# Reading a Minibinder's Interface with a TF-B3 Domain

The target is a TF-B3 domain-containing protein from Acer: MALSNFEISKTLTESDVTDKVGLPVKIVAHMIPVLMNGENSVELTAFDIWGKPWQLKYYTRPTGKPCPVLTAGWREYVKEKGVLAGDEFIFSRHQDAGELPYYVIQVKRETVTREEELVAVEVVKSLTPMTFQGEPM

The starting design is a 70-residue minibinder: NHQSKKFRQFLIRLQIEQKIAEIAKNKRIGSKKAKRQIKIDIKKILKLLKKLPKKDRKRLMRKLIRVLNQ

Predicted complex (target, then binder):
């Protein structure tokens, strides 16, 4: 079966740096072909950028509004990589011609100048009790 | 365990881009520790670039130089 390529990303919330991470709902259409009939989950291997495999579980609830997540090995990934709320999470699937598809997982902490400015703001907030310009604590 | 040459090169490109982003961050921080880390990351990027095709090496080298000149 030929599978669609995708790349999804999000800024991680506090709830995402636990035993599961919520995924953008657009992933659901990409993942339907890999689910067995009637199943709401599938185990998968994702590789980090250094080539280490991570055993993860894709799950979405069986009824109601889709709530796709990665779970199982996610907690170990968070612990090993030192993942924090505010990090940019990227999960993707790639298929080269004539090859099997593969999944890649990444977390980036510094990707844009605006993000660095936000980190500096958070440091200032932690050092002073005064309100930050424009955004009260 | 997908280890094709194209997959390995894709991961190396991602590694280099991450290190360039870390250099940009450390340049804005500007501390003594950050300046030291920049030198380390440049050396690592140069070693990784040798593993990529010429087209990718040229593109990523330009990106690195742009960040260093900011």
């Amino acid at each position: 079966m030929a599978l669609s390529n995708f790349e999804i990303s999000k800024t991680l919330t506090e709830s995402d740096v636990t035993d599961k991470v919520g995924l953008p709902v657009k992933i659901v259409a990409h993942m339907i072909p890999v689910l067995m009939n009637g199943e709401n989950s599938v185990e998968l291997t994702a590789f980090d950028i250094w080539g280490k495999p991570w055993q993860l579980k894709y799950y979405t609830r069986p009824t109601g509004k889709p709530c796709p997540v990665l779970t199982a090995g996610w907690r170990e990934y968070v612990k090993e990589k030192g993942v924090l709320a505010g990090d940019e999470f990227i999960f993707s699937r790639h298929q080269d011609a004539g090859e099997l598809p593969y999944y890649v997982i990444q977390v980036k902490r510094e990707t844009v100048t605006r993000e660095e400015e936000l980190v500096a703001v958070e440091v200032v907030k932690s050092l002073t009790p005064m309100t930050f310009q424009g955004e009260p604590m | 365990n997908h280890q094709s040459k194209k997959f390995r090169q894709f991961l190396i490109r991602l590694q280099i881009e991450q290190k360039i982003a870390e250099i940009a961050k450390n340049k804005r921080i500007g501390s003594k520790k950050a300046k030291r880390q920049i030198k380390i990351d440049i050396k690592k990027i140069l070693k990784l670039l040798k593993k990529l095709p010429k087209k990718d090496r040229k593109r990523l080298m330009r990106k690195l130089i742009r960040v260093l000149n900011q």

The site combines target strand residues F47, H94, Y102 and V104 with loop residues I49, W50 and D96. The binder meets it mainly with its first helix: F7 and F10 lie against the strands, while L11, L14, Q15 and Q18 gather around target I49. Every structure and outcome here is computed, with nothing measured in an assay.

## 1. F10V

Is the binder worse after F10V than the starting design is? Yes, it is predicted to bind worse. Binder F10 rests against target H94, Y102 and V104, whereas the mutant cannot be placed reliably. Valine probably lacks the reach of an aromatic ring, and its branched side chain is less comfortable in a helix.

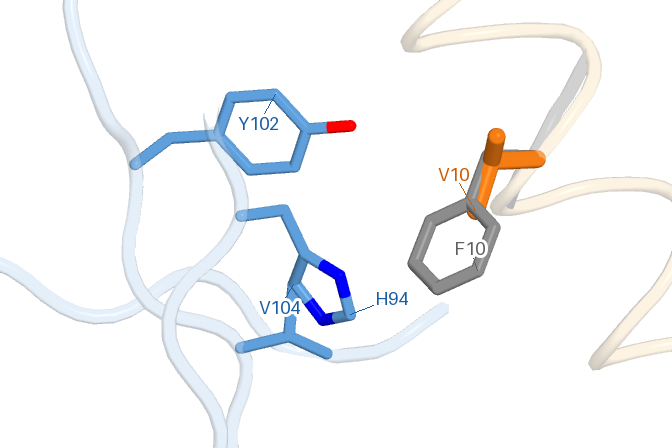
F10V is laid onto the earlier pose, with the old side chain gray, the new one orange and target H94, Y102 and V104 blue. Each close-up shows one of several predicted models, with close polar atoms joined by dashes; some don't hold up in repeat predictions, and the text doesn't count them.

## 2. H2R

Would the H2R mutant outcompete the running best? Plausibly not; the predictions are evenly matched. Binder H2 sits in the opening loop against target Y102. The arginine's position is uncertain, but histidine does not appear essential here.

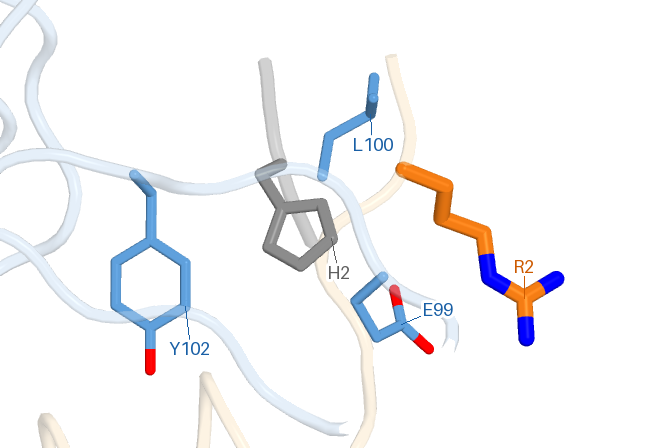
H2R is overlaid on the earlier pose beside target E99, L100 and Y102.

## 3. L11F

Any binding penalty from L11F? Yes, a predicted penalty. Binder L11 makes a nonpolar contact with target I49, and the mutant has no dependable pose. Phenylalanine is also hydrophobic, so its larger, rigid shape may be the difficulty.

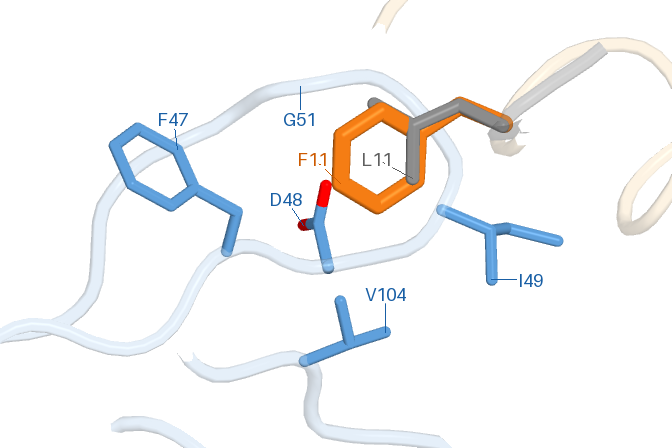
L11F is shown on the earlier pose with target F47, D48, I49, G51 and V104.

## 4. H2N

What is the expected affinity change for H2N? None to speak of. Asparagine removes the ring that meets target Y102, and its own placement is unresolved. With both a short neutral side chain and a long charged one tolerated, that ring contact probably contributes little.

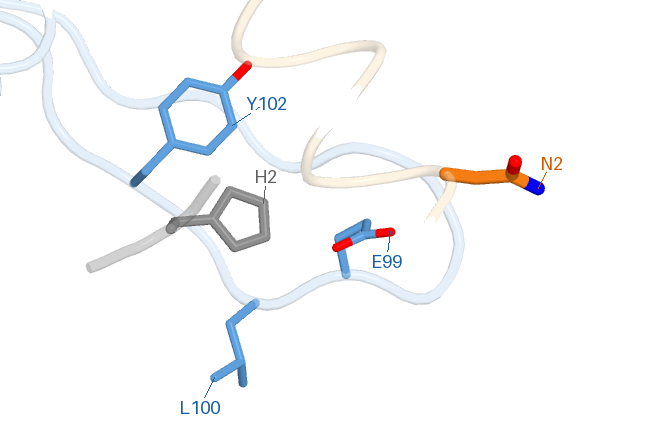
H2N is superimposed on the earlier pose near target E99, L100 and Y102.

## 5. E22N

How does E22N affect recognition of the target? Predicted recognition looks essentially the same. Binder E22, on the first helix, has no lasting target contact, and the mutant's pose is uncertain. The negative charge seems dispensable in this design.

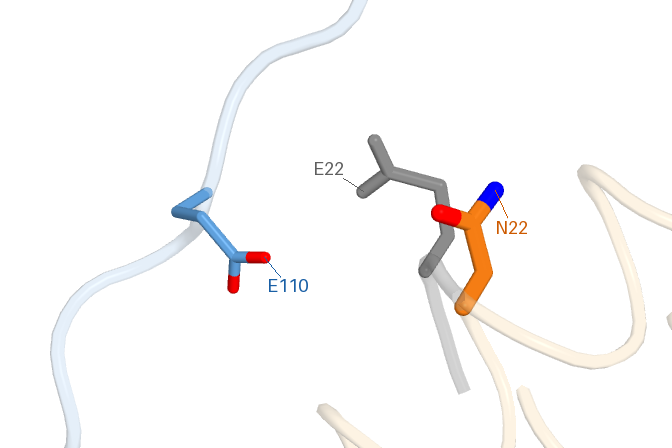
E22N is shown with target E110.

## 6. L11V

Does L11V make a worse binder than the running best? Yes, its modelled binding is weaker. Valine is shorter than the leucine that meets target I49 and less favorable in a helix. Either could matter, though there is no trustworthy pose to tell us which.

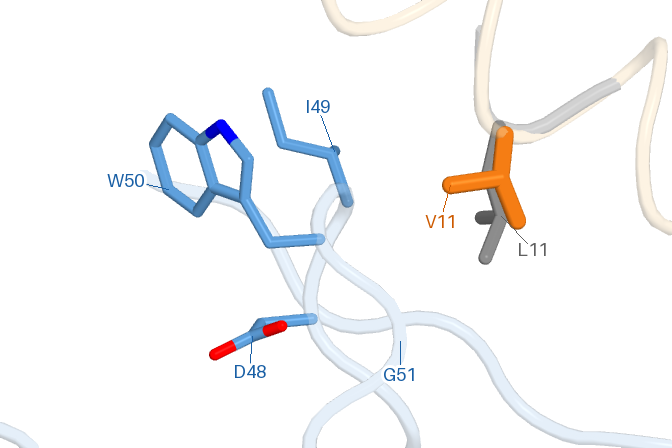
L11V is laid onto the earlier pose beside target D48, I49, W50 and G51.

## 7. A21K

Would A21K outcompete the running best for the target? No, it is predicted to lose. Binder A21 has no steady partner on the target and the mutant cannot be positioned with confidence, so contacts do not explain the result. A long, charged side chain may be hard to accommodate at this point on the helix.

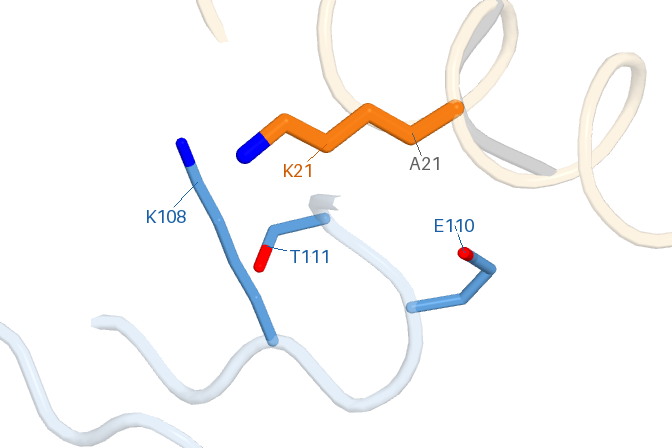
A21K is overlaid on the earlier pose with target K108, E110 and T111.

## 8. L11K

Does L11K carry a binding penalty? Yes, the computation gives it one. Lysine puts a charge where leucine meets target I49, and no reliable pose emerges. Larger, smaller and charged replacements all lose, suggesting that leucine's size and nonpolar character together suit this position in the starting design.

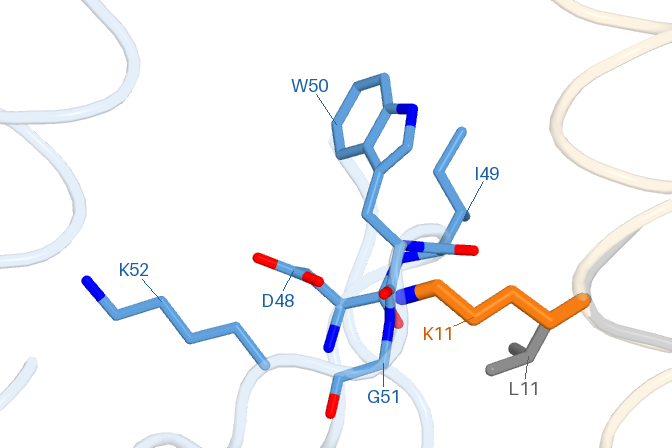
L11K is shown on the earlier pose with target D48, I49, W50, G51 and K52.

## 9. N1L

What affinity change should we expect from N1L? Hardly any is predicted. Binder N1 only grazes target F47, while leucine settles against F47 and P53 as the pose shifts. The added packing brings no clear benefit, perhaps because a chain end is mobile. The starting design remains the running best.

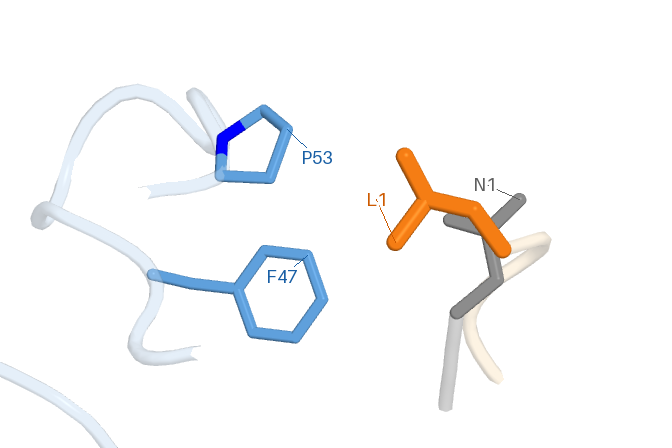
N1L appears beside target F47 and P53.

## 10. F7Y

What does F7Y do to recognition of the target? Recognition is predicted to suffer. Binder F7 lies against target F47 and Y102, and the mutant's placement is unclear. Tyrosine adds only a hydroxyl, which may be costly to bury among these rings without a hydrogen-bond partner.

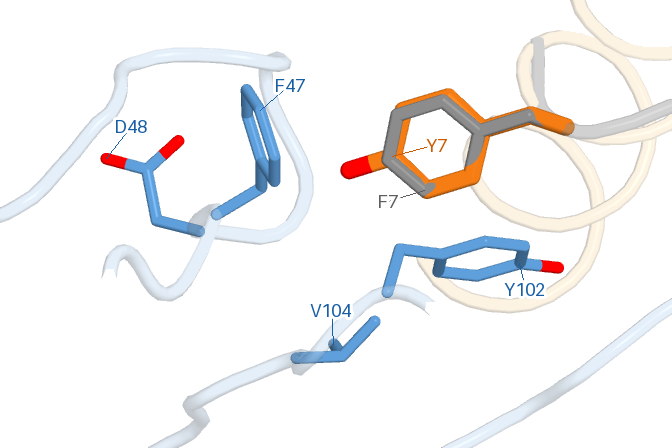
F7Y is superimposed on the earlier pose with target F47, D48, Y102 and V104.

## 11. K25V

Is the binder worse after K25V than the running best is? No, it is predicted to bind far better. Binder K25, on the first helix, brushes target E110 and E116; valine just as lightly brushes T111 and V121.

The larger changes lie elsewhere. The pose shifts, binder Q3 comes against target Y102, binder S4 makes a backbone hydrogen bond to that same residue, and binder F7 reaches target V104. Replacing a long, charged side chain with a compact nonpolar one may let the whole helix seat better. K25V is carried forward as the running best.

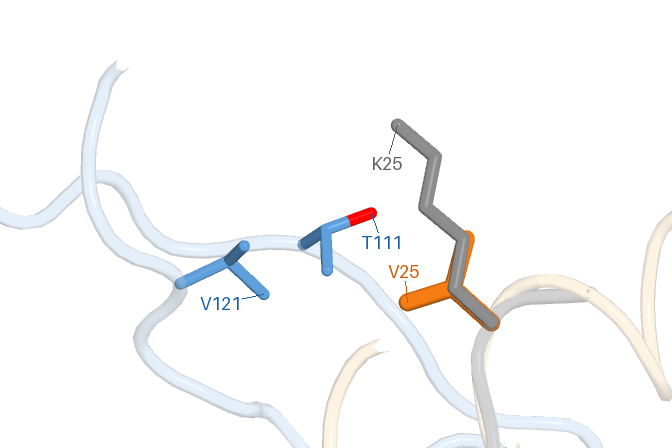
K25V is shown with target T111 and V121, the old binder laid onto the new pose.

## 12. E22D

Would E22D outcompete this running best? No, it is predicted to lose by a wide margin. Binder E22 now skims target V121, while aspartate holds no steady contact. The pose moves, breaking binder S4's hydrogen bond to target Y102 and separating binder F7 and Q18 from target V104 and W50, respectively.

Aspartate is a poor helix former and may disturb the new seating. Asparagine is also short and poor in helices, but E22N was tolerated before K25V, when there was perhaps no such seating to lose.

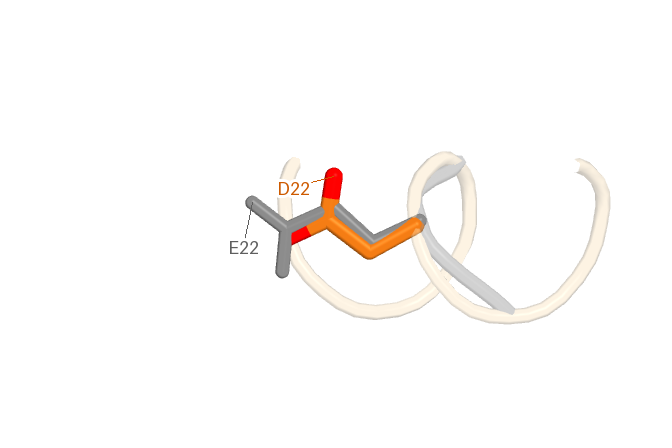
E22D is shown with the old binder laid onto the new pose and no target residue near enough to draw.

## 13. F10Y

Any binding penalty from F10Y? None is predicted, and no bonus either. In the running best, binder F10 leans on target H94; tyrosine keeps that contact and adds V104. Elsewhere, binder R28 loses a hydrogen bond to the backbone of target T113. Taken with F10V, this suggests that the ring matters and a hydroxyl is tolerated. F10 stays.

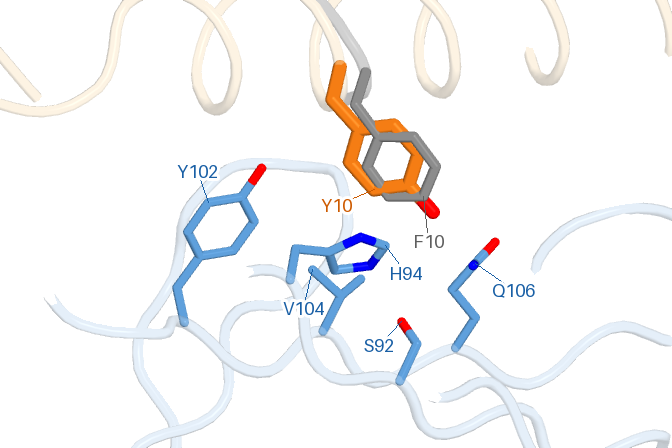
F10Y appears among target S92, H94, Y102, V104 and Q106.

## 14. K19Y

What is the expected affinity change for K19Y? An increase. At binder position 19, both lysine and tyrosine lie against target W50, but an aromatic ring plausibly offers tryptophan a broader, firmer surface.

The pose also adjusts. Binder S4 gains packing with target Y102, while binder Q18 trades its contacts with target V121 and E122 for packing against V119 and a hydrogen bond to the A120 backbone. These changes may contribute too. The running best becomes K19Y+K25V.

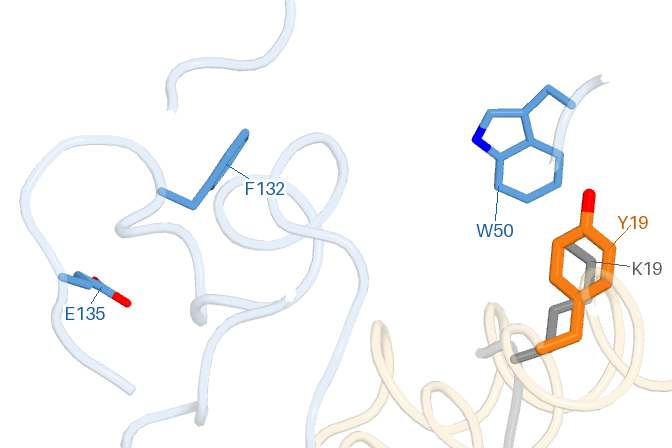
K19Y is shown with target W50, F132 and E135.

## 15. Q3M

How well does the binder recognise the target after Q3M? Predicted recognition improves. Binder Q3, in the opening loop, contacts target F47 and Y102; methionine contacts F47 and G51. A flexible nonpolar side chain probably suits the F47 ring and the surface left open by glycine better than an amide does. The gain comes even though binder L11 loses contact with target I49. Q3M joins the running best.

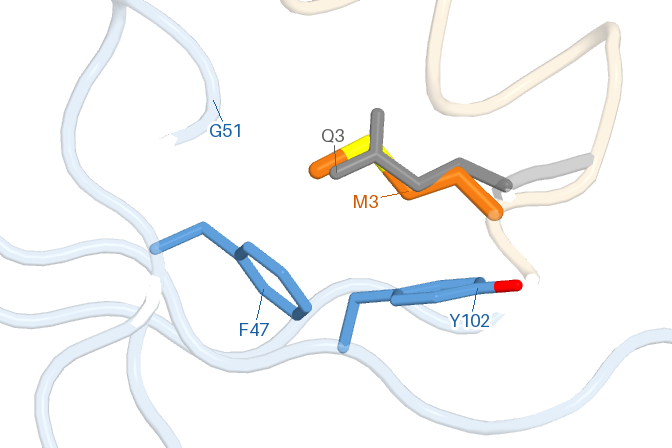
Q3M appears beside target F47, G51 and Y102.

## 16. R28L

Is the R28L mutant a worse binder than the running best? No, its modelled binding is about the same. Both side chains rest on target T113. With leucine, the pose shifts, a backbone hydrogen bond forms to target R114, and binder L11 regains target I49. These additions yield no clear advantage, so R28 stays, although its charge seems unnecessary.

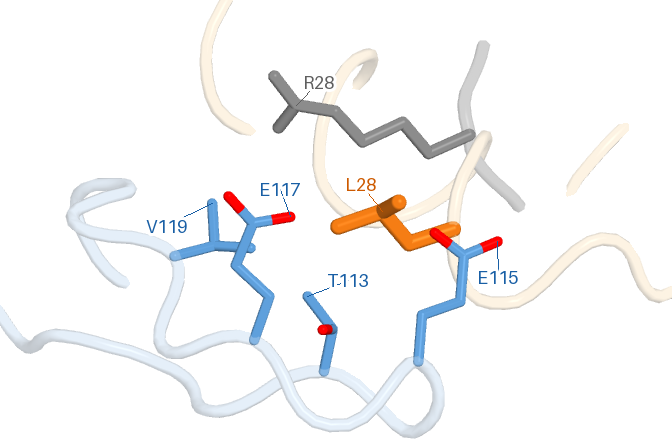
R28L is shown with target T113, E115, E117 and V119.

## 17. V25K

Would V25K outcompete the running best? No, it is expected to lose. Binder V25 by now sits against target T111. The restored lysine instead contacts target V112 and hydrogen-bonds to the R109 backbone, while the pose shifts and binder Q18 parts from target W50. Lysine again seems to favor a poorer seating of the helix, despite its local hydrogen bond. V25 is kept.

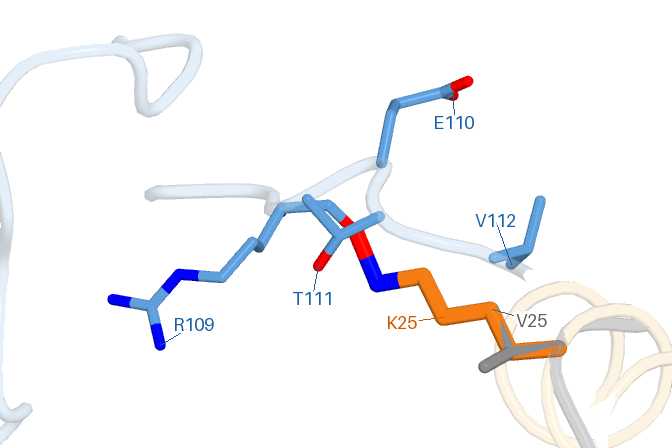
V25K is shown with target R109, E110, T111 and V112, the old binder laid onto the new pose.

## What the target wants

The best design overall is Q3M+K19Y+K25V, with a confidently modelled interface and far better predicted binding than the start: NHMSKKFRQFLIRLQIEQYIAEIAVNKRIGSKKAKRQIKIDIKKILKLLKKLPKKDRKRLMRKLIRVLNQ

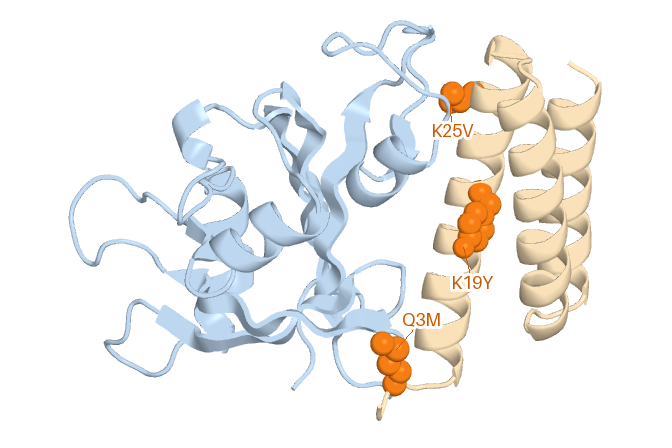
The whole final complex shows the target in pale blue and the binder in pale orange, with the side chains changed by Q3M+K19Y+K25V as orange spheres.

The predictions favor a helix that covers the target's strands with nonpolar side chains. Binder position 7 prefers phenylalanine to tyrosine against target F47, Y102 and V104, while position 10 accepts either ring against target H94. Just before the helix, methionine at position 3 suits target F47 and G51, and binder S4 supplies a backbone hydrogen bond to target Y102.

At the target's I49 and W50 loop, the predictions favor tyrosine over lysine at binder position 19. Binder L14, Q15 and Q18 also hold this loop, with Q15 hydrogen-bonding to the backbone of target I49, though none of the three is tested by substitution. Farther along, valine in place of lysine at position 25 gives the largest predicted gain, apparently by changing how the helix sits.

The predictions argue against lysine at binder positions 21 and 25, valine at 10 and, in the V25 design, aspartate at 22. They also favor keeping L11, although its replacements are tested only in the starting design. Extra contacts alone, as with leucine at position 1 or 28, need not improve predicted binding, so judge each substitution by what happens along the whole interface.